A valine on a surface loop marks this site on the RNA 2',3'-cyclic phosphodiesterase of Brachyspira, offering a small hydrophobic knob beside two helices rich in charged residues. The binder is a nanobody, numbered sequentially along its chain rather than by an antibody scheme. All structures and binding effects described here, however reasonable, are computed and not measured.

Target sequence: MRAFLALNIDENIKNKYHNLLLKKIDDNIAEVKFVNKNKMHITLVFFENINESDIEKIKSSLEKTSNVIKPFNILFEKLSYFTNKFNDINVLFVKANCKELDEYVKHLRDNINIKYDKKDFKSHLTLARVKKVHDNDKLKEIVNNISFEKSSFLANSITLYESDFVNYREIFTLTF

Starting nanobody: EVQLVESGGGLVQAGGSLRLSCVASGITLSNRIIAWYRQPPGNERDWVATILGGTAFDADSVKGRFTVSRDNAKNTLYLQMNSLEPEDTATYYCWDFRSDIWGQGTLVTVSS

Folding the sequences together gives this model.
């Protein structure tokens, strides 16, 4: 099955950022699909294909580390974007920062012994995926000029989701 | 073979300071979860502090008093213990998450 580990986000944070870009991007600038509030999260690890034995390994690894870590203080710093190989904006997100989380994710990936997507971990809260960019410079200008209020929260839970590209199904949640 | 060897324990008066060392062989500390635990006499082992990369976590019972650090050149983990209290009396162990290997421990006795 296809699955991912997600750091769960407080409702207050979701409420704060969910609407940040709604109605700010005209269709003639870019065609975007916003993430539903109930699906907002920070992805830690993505697995293309795992089985039930892999799920037990993931769960055991998380449970073992949960006893020796504390909740992560996540700082949301700014609105930003990723680009594709053609330098077109393809993801709009809130940049998140927590050095402890970065180190934990690196450790988890190095020790889980399950095939995962090896893209560099960049802690972020996705707001929208860009389907097509018509004016990349205008889109950058909108992102850079939006009034952004920094916030933080104490993250204390991780969920493994099965993903079928449409829906997420919770497999397990660990609180720490 | 992974080995962890603690040292630096001893007798110290309350309010005093002590630095413990954990020397590792068979692993490189720089990219591993390594933790300090302690076992008070007649009690179970309690988590004290963890180092992970360049960051650290500590238990509330030692917050502000104990500092974990690492010297990568010596492959050594340190626990600096300040403002020691009699309740800190325990055998202190280091533990490697990945291998599930414990050191032999070093005894710390804090007298009032």
């Amino acid at each position: 099955m296809r699955a991912f580990l997600a750091l769960n986000i407080d409702e207050n944070i979701k409420n704060k950022y969910h609407n940040l870009l709604l109605k700010k991007i005209d269709d003639n600038i870019a065609e975007v699909k916003f993430v539903n509030k109930n699906k907002m999260h920070i992805t830690l690890v993505f697995f293309e294909n795992i089985n039930e034995s892999d799920i037990e390994k993931i769960k055991s690894s998380l449970e073992k580390t949960s006893n020796v870590i504390k909740p992560f203080n996540i700082l949301f710093e700014k609105l930003s974007y990723f680009t594709n190989k053609f330098n077109d904006i393809n993801v709009l997100f809130v940049k998140a920062n927590c050095k402890e989380l970065d180190e934990y994710v690196k450790h988890l990936r190095d020790n889980i012994n399950i095939k995962y997507d090896k893209k560099d971990f960049k802690s972020h809260l996705t707001l929208a995926r860009v389907k097509k960019v018509h004016d990349n410079d205008k889109l950058k200008e909108i992102v850079n000029n939006i009034s952004f209020e920094k916030s933080s929260f104490l993250a204390n839970s991780i969920t493994l989701y099965e993903s079928d590209f449409v829906n997420y199904r919770e497999i397990f949640t660990l609180t720490f | 073979e992974v080995q962890l060897v603690e040292s630096g324990g001893g007798l110290v008066q309350a309010g005093g300071s002590l630095r413990l060392s954990c020397v590792a062989s068979g692993i490189t500390l720089s990219n591993r979860i390594i933790a300090w635990y302690r076992q008070p006499p007649g009690n179970e082992r309690d988590w004290v502090a963890t180092i992970l990369g360049g960051t650290a976590f500590d238990a509330d019972s030692v917050k502000g008093r104990f500092t974990v650090s690492r010297d990568n050149a010596k492959n050594t983990l340190y626990l600096q213990m300040n403002s020691l209290e009699p309740e800190d009396t325990a055998t202190y162990y280091c533990w490697d998450f990945r291998s599930d290997i414990w050191g032999q421990g070093t005894l710390v006795t804090v007298s009032s």

The valine is the target's V68, in the loop from N67 to K70. One helix presents K64 and T65, and the other runs through K99, E100, E103, Y104, K106, H107 and N111. At the start, the binder's Y37, W47, T50 and W95 gather around V68, while its D60 and D100 form salt bridges with the target's K70 and K64. Each trial alters the template, meaning the best design so far.

## Trial 1: I33P

I33P, in CDR1, is predicted to be deleterious. The binder's I33 rests against the target's H107, whereas the proline variant cannot be placed reliably on the target. Proline restricts the backbone and removes its amide hydrogen, which may distort this part of the binder.

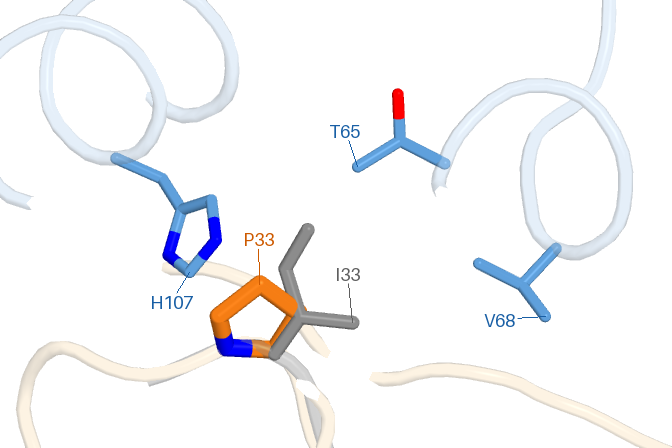
I33P near target T65, V68 and H107, with the variant laid onto the template's pose (old side chain gray, new one orange, target residues blue). These views use one predicted model apiece and draw its polar contacts as dashes; the discussion ignores those that don't recur across predictions.

## Trial 2: F97Q

F97Q, in CDR3, is predicted to be strongly beneficial. The binder's phenylalanine lies against the target's K64 and T65, while glutamine keeps close contact only with T65. A flexible, polar side chain may fit more easily among the present neighbours, but no new interaction explains the gain. The variant becomes the template.

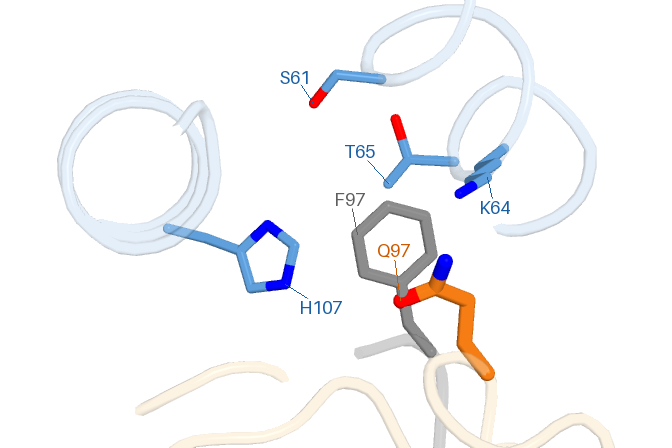
F97Q with target S61, K64, T65 and H107.

## Trial 3: F57L

The CDR2 substitution F57L is predicted to be deleterious. The binder's F57 spans the target's I69, K70, F72 and E100, but leucine reaches only I69 and K70. The salt bridge from binder D60 to K70 also disappears. Leucine is hydrophobic too, so the ring's breadth and shape probably matter here.

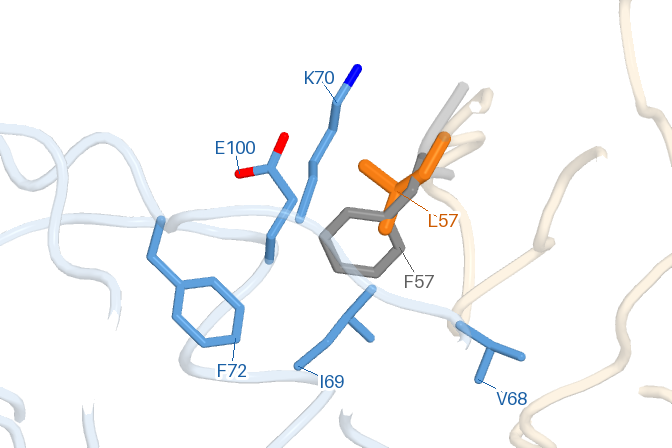
F57L with target V68, I69, K70, F72 and E100.

## Trial 4: T55N+R98N

Together, T55N+R98N are predicted to be deleterious. In CDR2, T55 touches the target's K99, E100 and E103, of which asparagine retains only E100. In CDR3, N98 preserves the hydrogen bond that arginine makes to target N111. The reduced contact at position 55 is the likelier cause, though the substitutions are not tested separately.

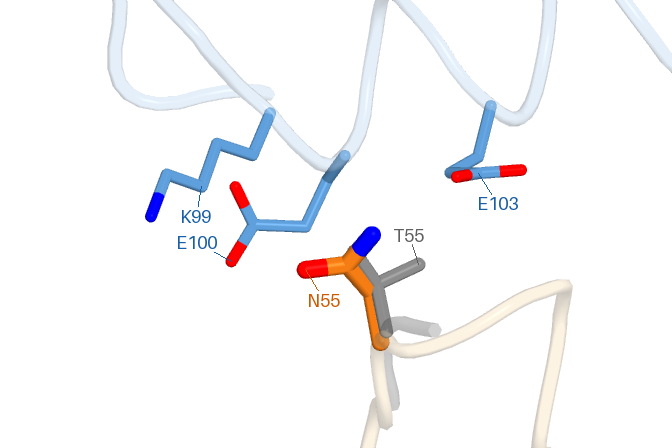
T55N with target K99, E100 and E103.

## Trial 5: G54S+D58Y

G54S+D58Y, both in CDR2, is predicted to be beneficial. The binder's G54 only grazes the target's E103, whereas serine hydrogen-bonds to both K99 and E103, as suits a hydroxyl that can accept and donate. At position 58, tyrosine gives up a backbone hydrogen bond to target K70 and scarcely meets it. The serine's bonds offer a plausible explanation, but credit belongs to the pair, which is carried forward.

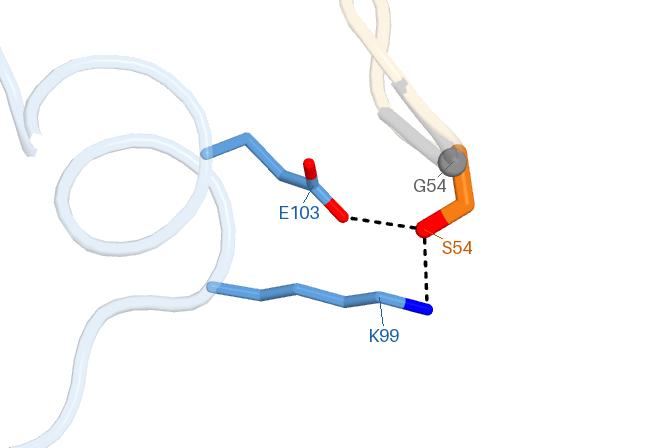
G54S with target K99 and E103.

## Trial 6: G53L+F57L+Y58M

A deleterious effect is predicted for G53L+F57L+Y58M. The binder's L53 gains contact with the target's E103 and K106, including a backbone hydrogen bond to E103, and M58 restores the backbone bond to K70. However, L57 loses target F72, binder L52 leaves Y104, and binder N31 loses its hydrogen bond to K106. Since F57L is unfavorable alone, it probably contributes here.

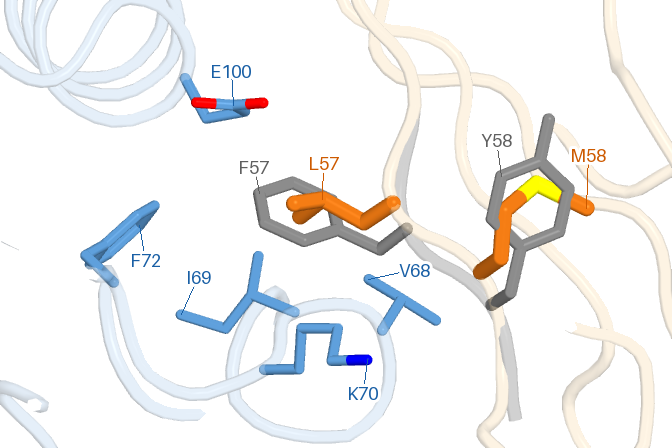
F57L and Y58M with target V68, I69, K70, F72 and E100.

## Trial 7: N31R+R98T

N31R+R98T is predicted to be neutral. The binder's N31, in CDR1, hydrogen-bonds to the target's K106 and D110, and R98 to N111. Both replacements make only glancing contacts, near H107 and N111. These polar bonds seem dispensable, perhaps because water can satisfy the same groups. The template is unchanged.

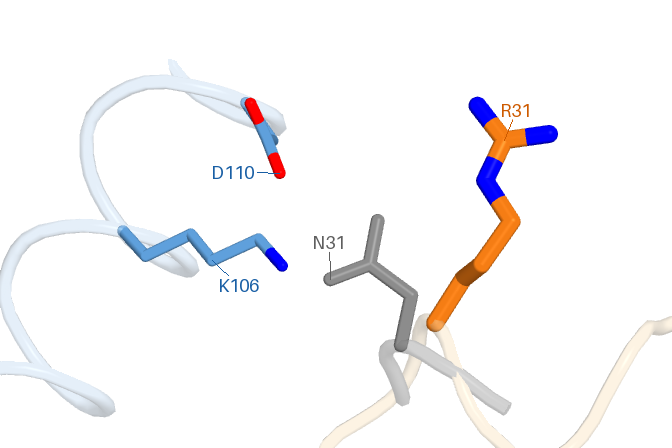
N31R with target K106 and D110.

## Trial 8: L52A+T55H+F57I

The combination L52A+T55H+F57I is predicted to be strongly deleterious. In the template, binder L52 lies on the target's E103, Y104 and H107, T55 on K99 and E100, and F57 on the patch around F72. The variant has no dependable binding pose. Shrinking two hydrophobic side chains while enlarging the one between them probably spoils the fit of CDR2.

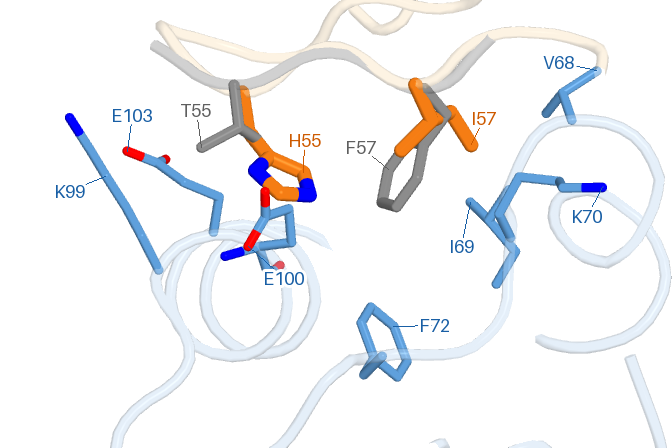
F57I and T55H, laid onto the template's pose, with target V68, I69, K70, F72, K99, E100 and E103.

## Trial 9: Q97F

Restoring the original residue with Q97F is predicted to be strongly deleterious. The binder's Q97 only brushes the target's K64 and H107 in this template, while phenylalanine presses against K64, T65 and H107. The added contact does not explain the loss, but the result agrees with trial 2: in these surroundings, glutamine is preferred.

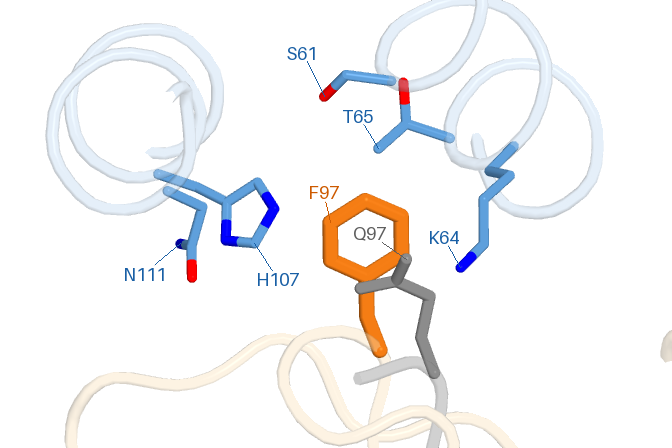
Q97F with target S61, K64, T65, H107 and N111.

## Trial 10: T50P+F57S+Y58T

For T50P+F57S+Y58T, the prediction is strongly deleterious. Proline still touches the target's V68 but lacks the hydrogen bond that T50 makes to its backbone. S57 trades the ring's broad contact for a bond to the backbone of target N67, and T58 has no lasting partner. The framework's Y37 and W47 also lose V68, suggesting that the hold on the whole loop is disturbed.

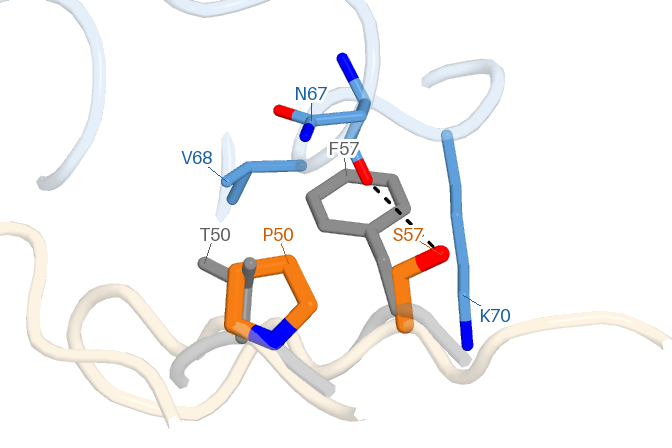
F57S and T50P with target N67, V68 and K70, the old binder laid onto the new pose.

## Trial 11: N31D+G53S

N31D+G53S is predicted to be beneficial. The binder's D31 gives up the hydrogen bonds to target K106 and D110 and merely skims H107. Where G53 hardly reaches E103, serine nestles against it, bonds to it through the backbone and also hydrogen-bonds to H107. Binder T55 gains hydrogen bonds to E103 as well. This network may account for the gain, although neither substitution is isolated. Both join the template.

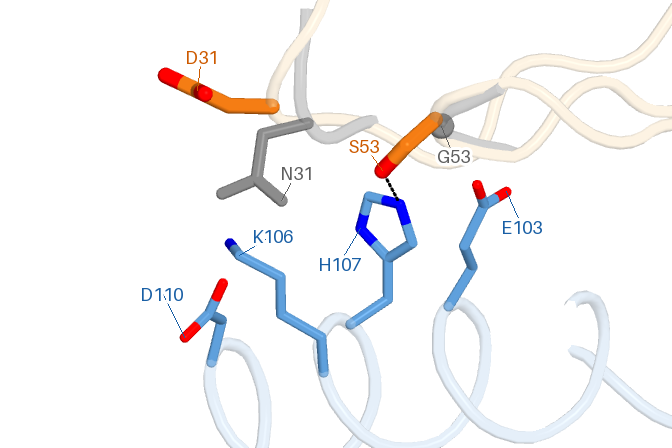
N31D and G53S with target E103, K106, H107 and D110.

## Trial 12: I33S+S54R

The pair I33S+S54R is predicted to be strongly deleterious. The binder's S33 keeps contact with target H107 and adds a hydrogen bond to it. R54 retains the backbone bond to E103 but loses serine's side-chain bonds and brings a positive charge close to K99. The pose shifts, taking binder Y37 and W47 off V68. Repulsion at position 54 and lost hydrophobic bulk at 33 could both contribute.

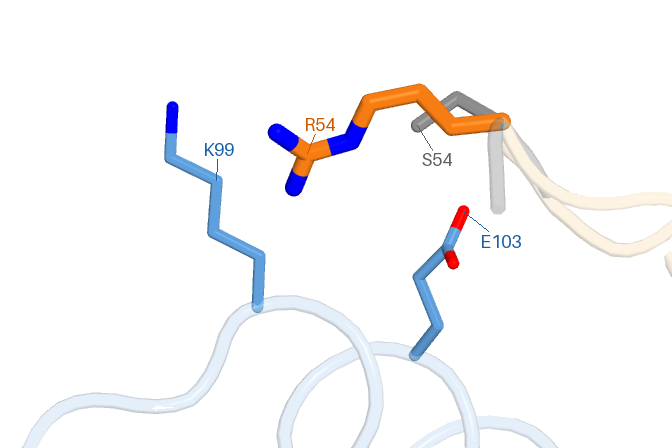
S54R with target K99 and E103.

## Trial 13: L52F+F57L+Y58F

L52F+F57L+Y58F is predicted to be strongly deleterious, and the model finds no convincing placement for it. The template's L52 fits against the target's E100, E103, Y104 and H107, where a ring may be too bulky. F57L again removes the ring that reaches target F72, while Y58F alters a residue only marginally in touch with K70.

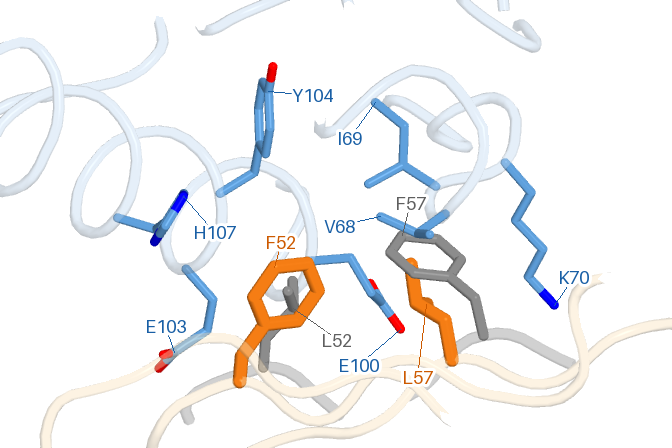
F57L and L52F with target V68, I69, K70, E100, E103, Y104 and H107.

## Trial 14: I33F+Q97F+R98A

I33F+Q97F+R98A is predicted to be beneficial. Where the binder's I33 contacts only H107, phenylalanine reaches the target's T65, V68, Y104 and H107, bridging both helices and the loop. F97 keeps glutamine's contacts with K64 and T65 and adds N111, while A98 gives up arginine's hydrogen bond to N111.

Q97F is strongly unfavorable alone in trial 9, so either its new surroundings suit it better or the other substitutions outweigh its cost. All three are carried forward.

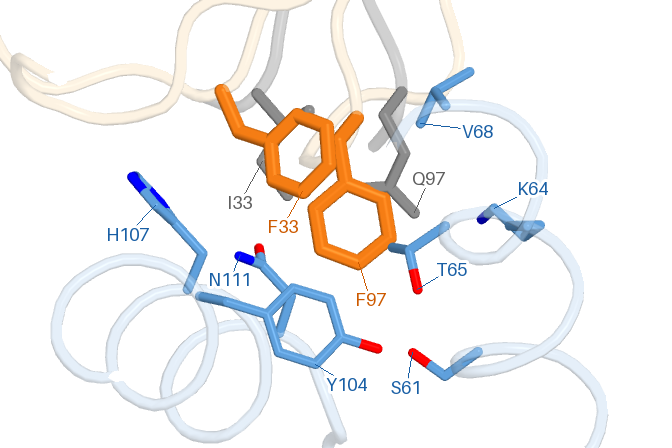
Q97F and I33F with target S61, K64, T65, V68, Y104, H107 and N111.

## Trial 15: F57R+Y58H

With F57R+Y58H, the predicted effect is strongly deleterious. The template's F57 covers the target's I69, K70, F72 and E100, and Y58 only grazes K70, but the variant yields no trustworthy pose. Arginine could in principle pair with E100, yet it puts a positive charge on a partly hydrophobic patch beside K70, a likely source of the loss.

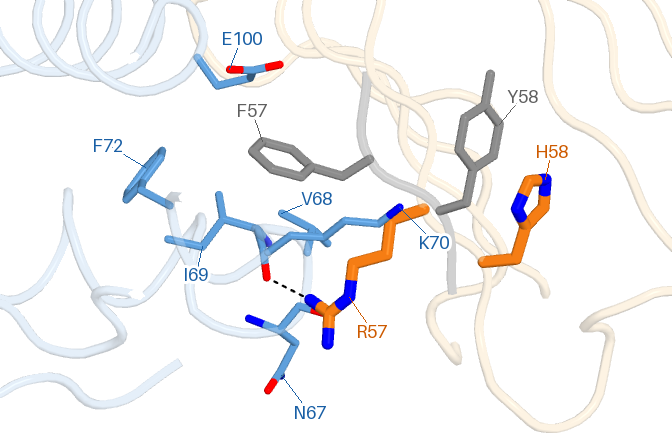
F57R and Y58H with target N67, V68, I69, K70, F72 and E100.

## The resulting design

The best design comes from trial 14. It differs from the start by N31D+I33F+G53S+G54S+D58Y+R98A and is predicted to bind far better, with a confidently modelled interface in which binder D31 forms a salt bridge with target K106.

Final nanobody: EVQLVESGGGLVQAGGSLRLSCVASGITLSDRFIAWYRQPPGNERDWVATILSSTAFYADSVKGRFTVSRDNAKNTLYLQMNSLEPEDTATYYCWDFASDIWGQGTLVTVSS

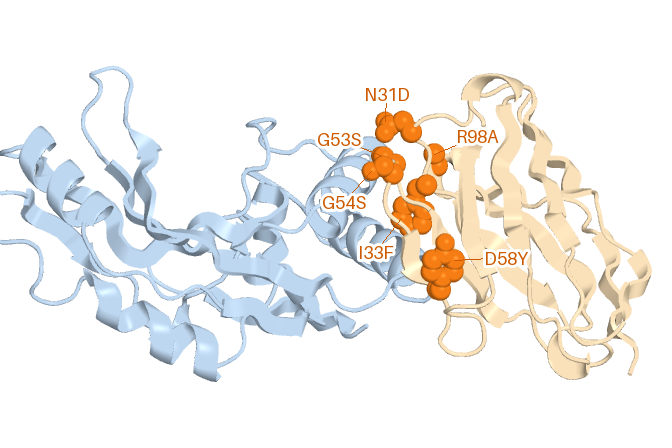
The final complex, with the target pale blue, the binder pale orange and side chains that differ from the start as orange spheres.

The predictions favor a binder that encloses the target's V68 with F33, A35, Y37 and W47 and bonds to its backbone through T50. They favor phenylalanine at binder position 57, reaching target F72, since every variant that replaces it fares worse, and they retain a medium-sized leucine at 52 against Y104. Small hydroxyl side chains at 53, 54 and 55 suit the polar stretch of target K99, E103 and H107, while aspartates at 31, 60 and 100 meet the target's lysines.

Binder position 97 depends on context: glutamine is favored alongside I33 and R98, but phenylalanine is accommodated alongside F33 and A98. The hydrogen bond from position 98 appears expendable. The predictions argue against proline at 33 and, less directly, against proline at 50, positive charge at 54 or 57, and new polar bonds gained at the expense of hydrophobic fit around V68 and F72.